# Shaping a minibinder against a PadR family regulator

The target, a PadR family transcriptional regulator from Alphaproteobacteria: MLTTNEQMVMLAISRCGRQAYGLSIQDEMKAHGHAMTLGVLYTVLARLERRQLVHHRDGDATPERGDRAKRFYALTGAGARELRGVLRILDGLRSGPYAPQGA

The starting binder, 68 residues long: SMSKKEKLKEDYEQNLQDKKQFDKEVDKELEEGGEDDGDLDKDEFESIRADFKEELEEMEELIKRLPD

Predicted complex (target, then binder):
Amino acid sequence: MLTTNEQMVMLAISRCGRQAYGLSIQDEMKAHGHAMTLGVLYTVLARLERRQLVHHRDGDATPERGDRAKRFYALTGAGARELRGVLRILDGLRSGPYAPQGA
Amino acid sequence: SMSKKEKLKEDYEQNLQDKKQFDKEVDKELEEGGEDDGDLDKDEFESIRADFKEELEEMEELIKRLPD
Repeated sequence: MLTTNEQMVMLAISRCGRQAYGLSIQDEMKAHGHAMTLGVLYTVLARLERRQLVHHRDGDATPERGDRAKRFYALTGAGARELRGVLRILDGLRSGPYAPQGA
Repeated sequence: SMSKKEKLKEDYEQNLQDKKQFDKEVDKELEEGGEDDGDLDKDEFESIRADFKEELEEMEELIKRLPD
């Protein structure tokens, strides 16, 4: 089962698309009201990768960037499936006649 | 709002403190006999340290380029 931090990080990765790296993932969560430190974020990413729910690739180091390749993260097929399963449970629980109102 | 540079300096300082604490915890974990009970291993911790260091260096360079 996914922890709350794991769900948030995986959702943030999904929202970042192909530009999901450390600072962009952190900024995405902060933009939605969740402040996660980079230490916690990288620890969560490593745990998700060990479980094969995310993977990383190095971005191109091009002259336009002029420096280091960034490590980009994406959900694996298994990761997307796990996240969908959790979200379906949450959607079912929140959609009942007494569910809290959401955006 | 606050200047862009001042906001980035705040983020940098927070991440720098977090890195110092994180490195301390990793050093302690690795010194105490490599507790390898299904959490992160040494290679994973070293990869995290490298990524963390690179993000901080990038922030620092961005701060240098912004006007006061």

The site is largely helical. Target residues Leu23, Thr37, Leu38, Gly39, Tyr42, Thr43 and Ala46 form an uncharged surface, bordered by the basic Lys30, Arg47, Arg50, Arg65, Arg68, Lys70 and Arg71. The binder meets it with two helices and the loop between them.

All structures and effects on binding described here come from computer prediction, not laboratory measurement. Each mutant is built on, and compared with, the best design so far, called the incumbent.

## 1. Aspartate in place of Glu58

Glu58, in the binder's second helix, forms a salt bridge with target Lys70. Introducing aspartate produces a large predicted gain in binding, and this mutant becomes the incumbent.

Asp58 keeps that bridge and also pairs with target Arg65, while binder Glu55 now reaches Lys70 too. Binder Asp41 and Ser47 lose their links to target Arg50 and Arg71. The shorter side chain probably seats its charge better among the basic residues.

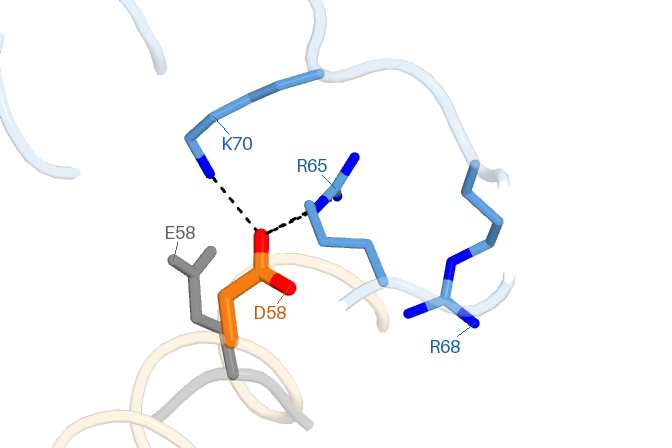
Aspartate in place of Glu58 beside target Arg65, Arg68 and Lys70, with the old side chain gray, the new one orange and target residues blue. Throughout, dashed lines are the polar contacts of just the one model drawn; the description keeps to bonds found in a majority of the models.

## 2. Aspartate in place of Glu54

One turn earlier, binder Glu54 only grazes target Arg65 and Arg68. With aspartate here, the mutant is predicted to bind about as tightly as the incumbent, which stays.

Asp54 forms salt bridges with both arginines. Exposed ion pairs may barely repay the cost of shedding water, so added contacts need not mean added affinity.

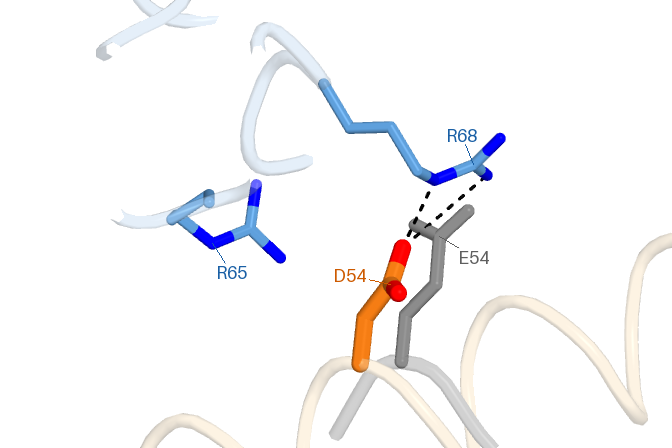
Aspartate in place of Glu54, with target Arg65 and Arg68.

## 3. Alanine in place of Asp39, glutamate in place of Lys64

Binder Asp39, in the loop, pairs with target Arg47 and hydrogen-bonds through its backbone to Arg50. Binder Lys64, in the second helix, has no lasting target contact. The model suggests that these changes hinder recognition, and they are dropped.

Ala39 keeps the backbone bond but cannot form the salt bridge, and Glu64 stays clear of the target. The lost bridge is a plausible cause, though the two changes are not separated.

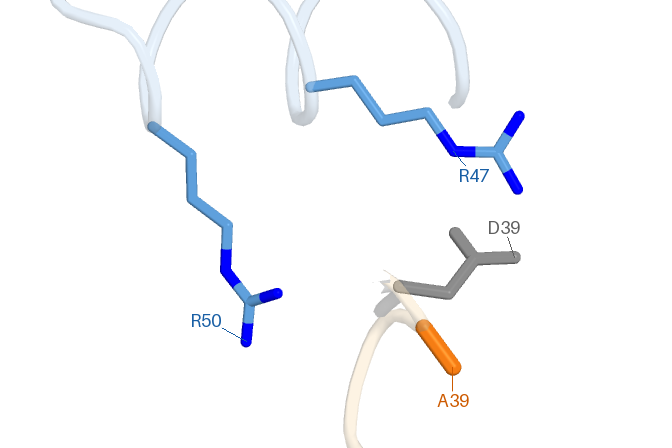
Alanine in place of Asp39, with target Arg47 and Arg50.

## 4. Asparagine in place of Asp18, proline in place of Glu44

Asp18, in the binder's first helix, rests on target Thr37, while Glu44, in its second, pairs with target Arg50. Together the changes leave predicted affinity much lower, and neither is kept.

The binder shifts. Asn18 hardly reaches Thr37, and Pro44 lies against target Ala46, Glu49 and Arg50. Binder Phe22 and Phe45 gain packing, but binder Asn15 and Asp39 lose their polar links. Proline removes a charge and constrains the backbone, which could explain the shift, although asparagine may contribute.

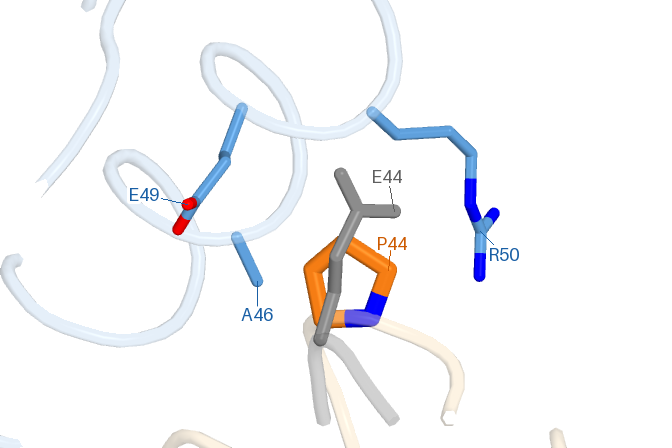
Proline in place of Glu44, with target Ala46, Glu49 and Arg50 and the old binder laid onto the new pose.

## 5. Glutamate in place of Gly38

Gly38, in the binder's loop, brushes target Arg50. In the prediction, glutamate renders the binder less sticky toward the target, so glycine stays.

Glu38 forms no salt bridge with Arg50, although neighboring binder Asp37 gains a backbone hydrogen bond to it. The contacts do not explain the loss.

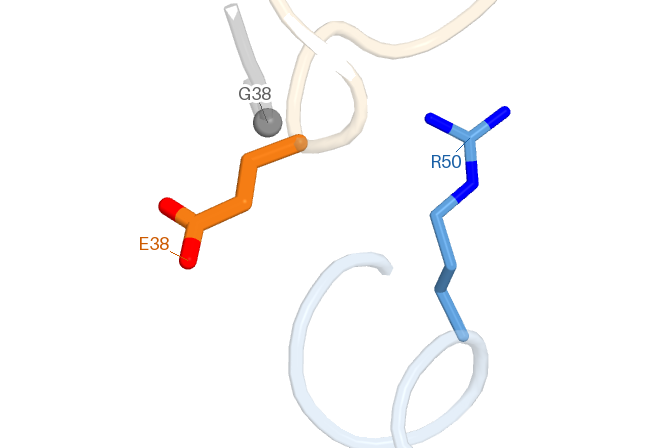
Glutamate in place of Gly38, with target Arg50.

## 6. Lysine in place of Asp18, glycine in place of Glu54

Binder Asp18 sits against target Thr37, and binder Glu54 skims target Arg65 and Arg68. Engineered into the incumbent, these changes sharply loosen predicted binding and are discarded.

No reliable pose emerges, so there are no new contacts to read. Lysine brings positive charge toward a basic target, and glycine tends to destabilize helices. Either or both could be responsible.

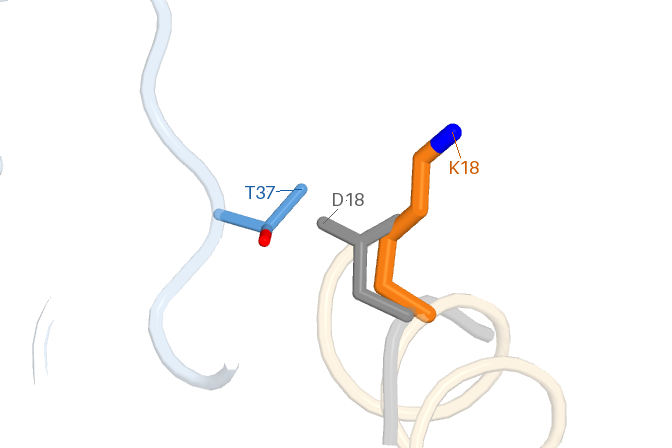
Lysine in place of Asp18 near target Thr37, with the mutant laid onto the incumbent's pose.

## 7. Glutamine in place of Asp11

Asp11, in the binder's first helix, pairs with target Lys30 but lies close to the like-charged target Asp27. Glutamine produces no net change in computed binding and is not adopted.

Gln11 gives up the salt bridge and hydrogen-bonds to Asp27. Lost attraction and relieved repulsion may roughly cancel.

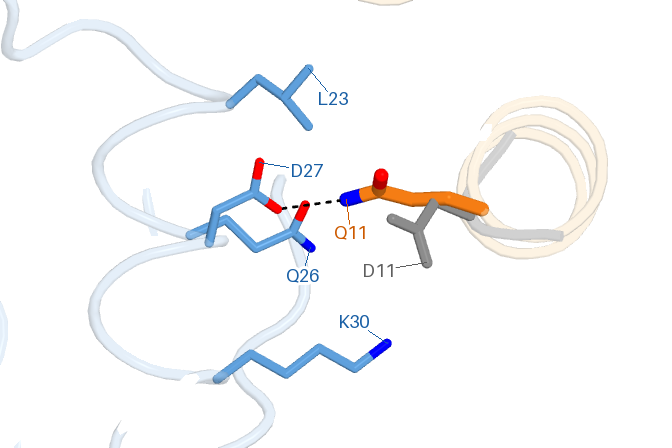
Glutamine in place of Asp11, with target Leu23, Gln26, Asp27 and Lys30.

## 8. Alanine in place of Leu40

Leu40 extends from the binder's loop onto target Thr43, Ala46 and Arg47. The alanine mutant is predicted to bind far more loosely, and leucine stays.

The model can no longer place the binder with confidence. Leucine probably anchors the loop by covering a patch that a methyl group cannot span.

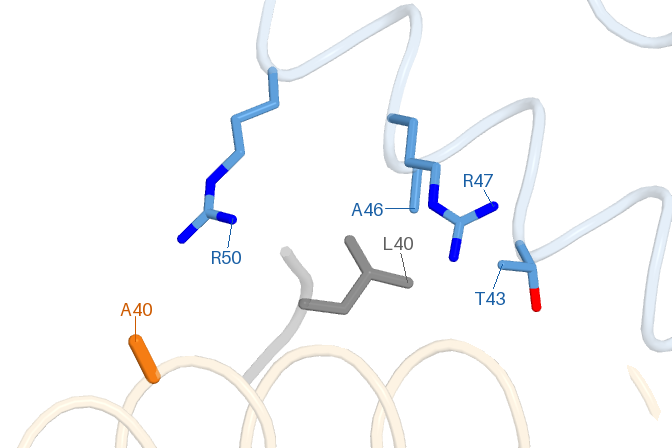
Alanine in place of Leu40 near target Thr43, Ala46, Arg47 and Arg50, with the mutant laid onto the incumbent's pose.

## 9. Aspartate in place of Glu55

Glu55, in the binder's second helix, touches target Tyr21, Leu23 and Leu38, hydrogen-bonds to Tyr42 and pairs with Lys70. The model suggests that aspartate enhances recognition, making this the new incumbent.

Asp55 retains the Leu23 and Leu38 contacts and the hydrogen bond, and now also presses against Tyr42. It lets go of Tyr21 and Lys70, while binder Phe52 loses target Tyr42 and binder Glu57 loses target Arg68. A snugger fit at the tyrosine may outweigh these losses.

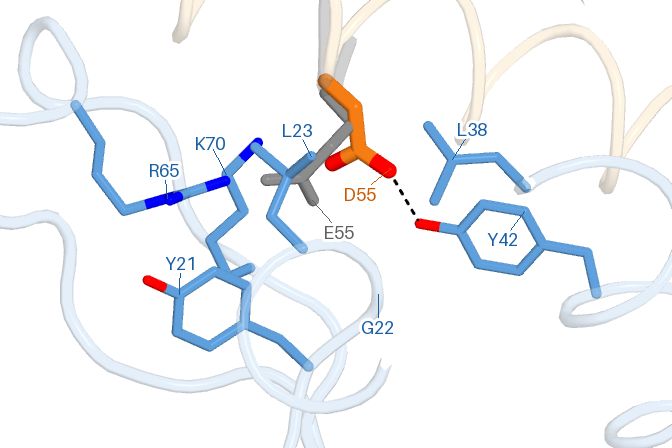
Aspartate in place of Glu55, with target Tyr21, Gly22, Leu23, Leu38, Tyr42, Arg65 and Lys70.

## 10. Glutamate in place of Asp39

Binder Asp39 holds target Arg47 by its side chain and Arg50 by its backbone. Lengthening it to glutamate leaves predicted affinity lower, so aspartate stays.

Like alanine earlier, Glu39 keeps only the backbone bond. Negative charge alone seems insufficient without the right reach.

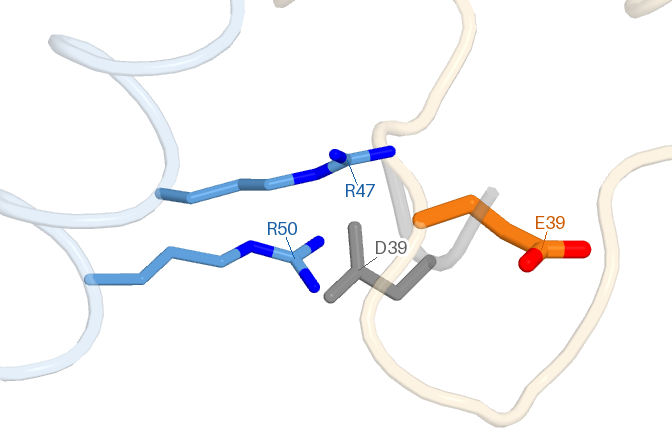
Glutamate in place of Asp39, with target Arg47 and Arg50.

## 11. Serine in place of Asp18, leucine in place of Asp51

Binder Asp18 contacts target Thr37. Asp51, in the binder's second helix, lies against target Tyr42 and pairs with Arg71. These changes make the modelled binder stickier toward the target, and both enter the incumbent.

Ser18 still touches Thr37, Leu51 packs against Tyr42 and Arg71, and binder Glu57 regains its bridge to target Arg68. Leucine may suit the aromatic ring and arginine's hydrocarbon stem, but the gain can only be assigned to the pair.

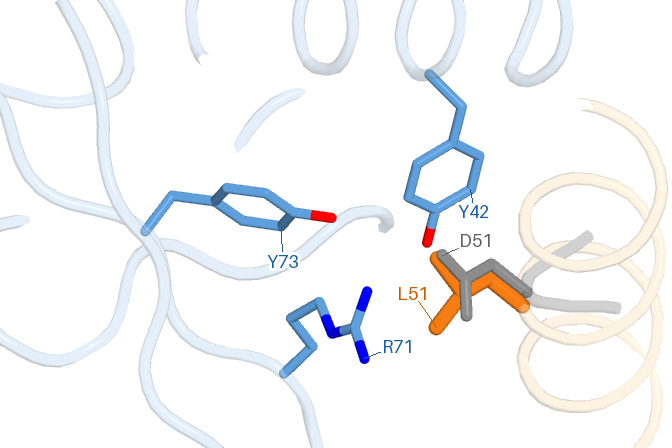
Leucine in place of Asp51, with target Tyr42, Arg71 and Tyr73.

## 12. Methionine in place of Phe52, glutamine in place of Met59

In the binder's second helix, Phe52 covers target Leu38 and Gly39, and Met59 touches target Leu23. The two changes preserve predicted binding, and the incumbent stands.

Met52 covers the same residues and reaches target Tyr42, while Gln59 remains against Leu23. A flexible nonpolar chain can apparently replace the ring, at least in this combination.

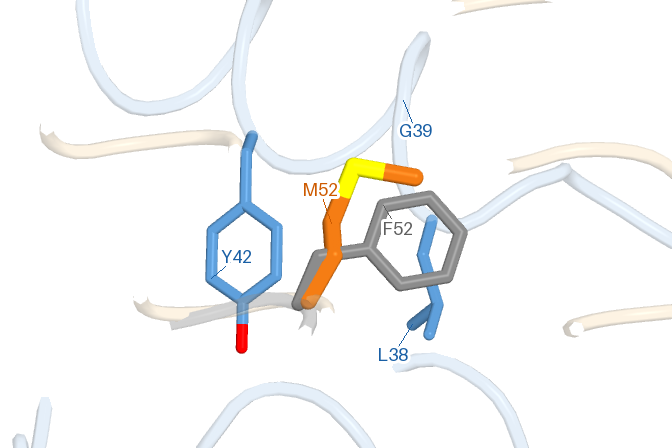
Methionine in place of Phe52, with target Leu38, Gly39 and Tyr42.

## 13. Aspartate in place of Gly38, alanine in place of Glu57

Binder Gly38 now makes a backbone hydrogen bond to target Arg50, and Glu57, in the binder's second helix, pairs with target Arg68. The changes produce no net difference in computed binding and are set aside.

Asp38 only skims target Arg47 and Arg50, Ala57 hardly meets Arg68, and binder Asp39 loses its Arg47 bridge. The contacts do not explain this tolerance, which cautions against treating that bridge as indispensable.

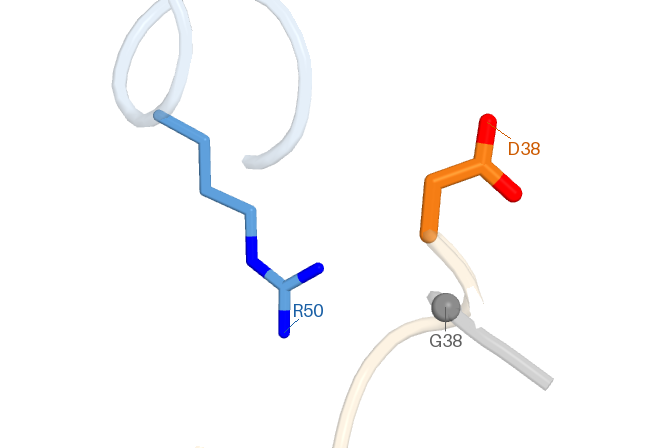
Aspartate in place of Gly38, with target Arg50.

## 14. Aspartate in place of Glu44

Binder Glu44 forms a salt bridge with target Arg50. The aspartate mutant is expected to bind much like the incumbent, which is retained.

Asp44 keeps the bridge, binder Asp41 also pairs with Arg50, and binder Leu40 gains contact with target Arg47. The flexible arginine probably accommodates either acid.

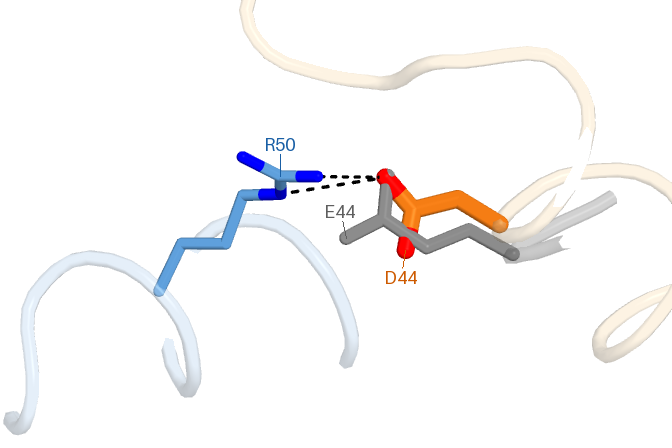
Aspartate in place of Glu44, with target Arg50.

## 15. Leucine in place of Phe22

Phe22, in the binder's first helix, lies over target Gly39. The model suggests that leucine greatly hinders recognition, so phenylalanine stays.

Leu22 scarcely reaches the glycine, and new bridges from binder Asp41 and Glu54 to target Arg50 and Arg68 do not compensate. Glycine leaves the target's backbone exposed, and a broad, flat ring likely covers it better.

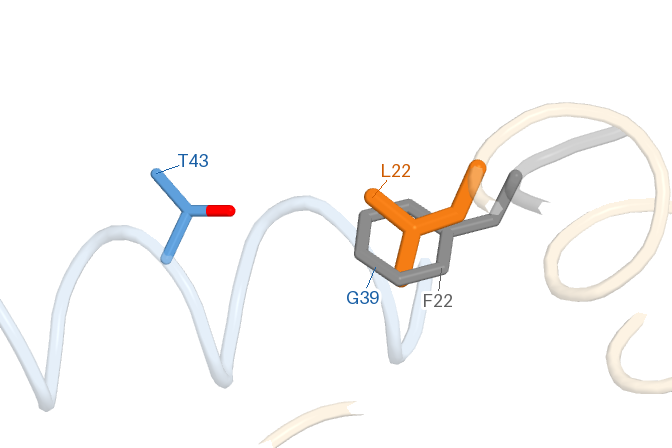
Leucine in place of Phe22, with target Gly39 and Thr43.

## 16. Lysine in place of Ile48

Ile48, in the binder's second helix, rests on target Tyr42. Lysine leaves predicted affinity far lower and is rejected.

Lys48 touches target Tyr42, Leu45 and Ala46 and pairs with Glu49, but approaches the positive Arg71. Binder Ser18 and Ser47 gain hydrogen bonds, yet binder Leu40 and Asp55 lose some packing, and binder Glu44 loses target Arg50 and nears Glu49. A charge in this nonpolar spot seems to unsettle the surrounding interface.

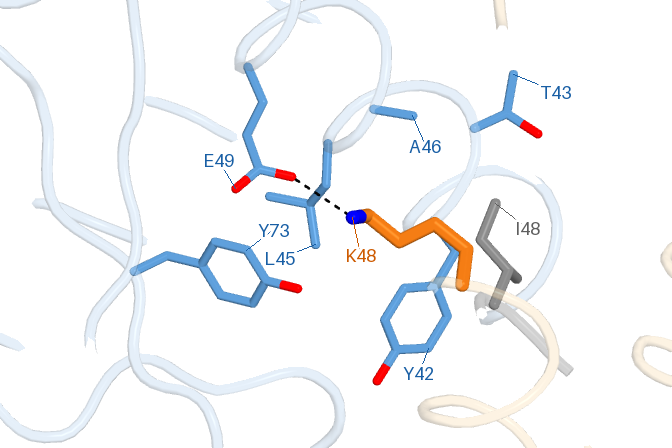
Lysine in place of Ile48, with target Tyr42, Thr43, Leu45, Ala46, Glu49 and Tyr73.

## 17. Asparagine in place of Phe52, lysine in place of Glu54

Binder Phe52 covers target Leu38 and Gly39, and binder Glu54 leans on target Arg68. In the model, these changes render the binder far less sticky, and the incumbent remains.

No dependable pose is found. Asparagine removes nonpolar bulk and lysine brings positive charge toward arginines, but their effects cannot be separated.

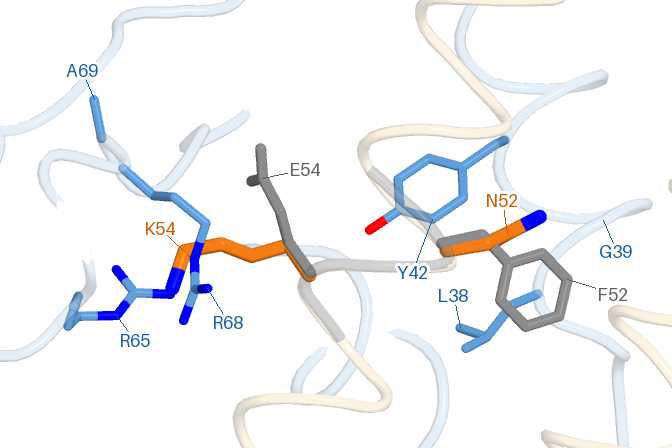
Asparagine in place of Phe52 and lysine in place of Glu54, laid onto the incumbent's pose, with target Leu38, Gly39, Tyr42, Arg65, Arg68 and Ala69.

## The final design and its lessons

The best design overall is mutant 11: SMSKKEKLKEDYEQNLQSKKQFDKEVDKELEEGGEDDGDLDKDEFESIRALFKEDLEDMEELIKRLPD

It differs from the start by Ser18, Leu51, Asp55 and Asp58. It is predicted to bind far better, with a confidently modelled interface.

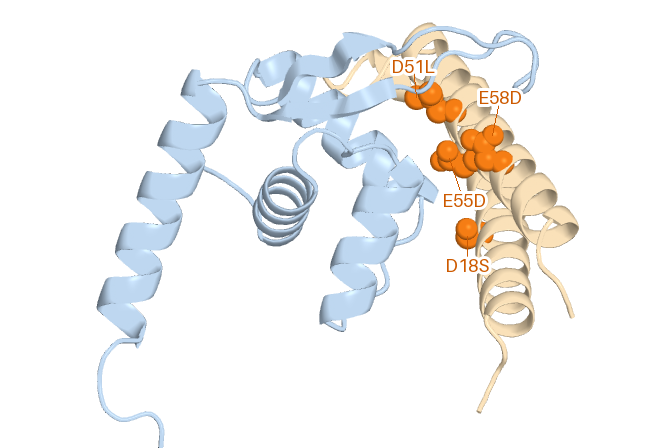
The final complex, with the target pale blue, the binder pale orange and side chains that differ from the start as orange spheres.

The predictions favor a nonpolar center: binder Phe22 over target Gly39, Leu40 on target Thr43 and Ala46, and Ile48 on target Tyr42. Binder position 52 appears to suit a large nonpolar residue against target Leu38 and Gly39. Leucine at binder position 51 and serine at 18 are favored as a pair.

Around this center, the predictions favor well-placed acids. Aspartate beats glutamate at binder position 58, which finally pairs with target Arg65 and Arg68; at 55, against target Tyr42; and at 39, beside target Arg47. Either acid serves at binder positions 44 and 54.

The predictions argue against shrinking binder Phe22 or Leu40, putting lysine at 48, or putting glutamate at 38. Proline or glycine in the second helix and lysine at 18 or 54 are also suspect, though seen only in paired changes. An extra salt bridge is no guarantee of predicted improvement, particularly when nonpolar packing is given up for it.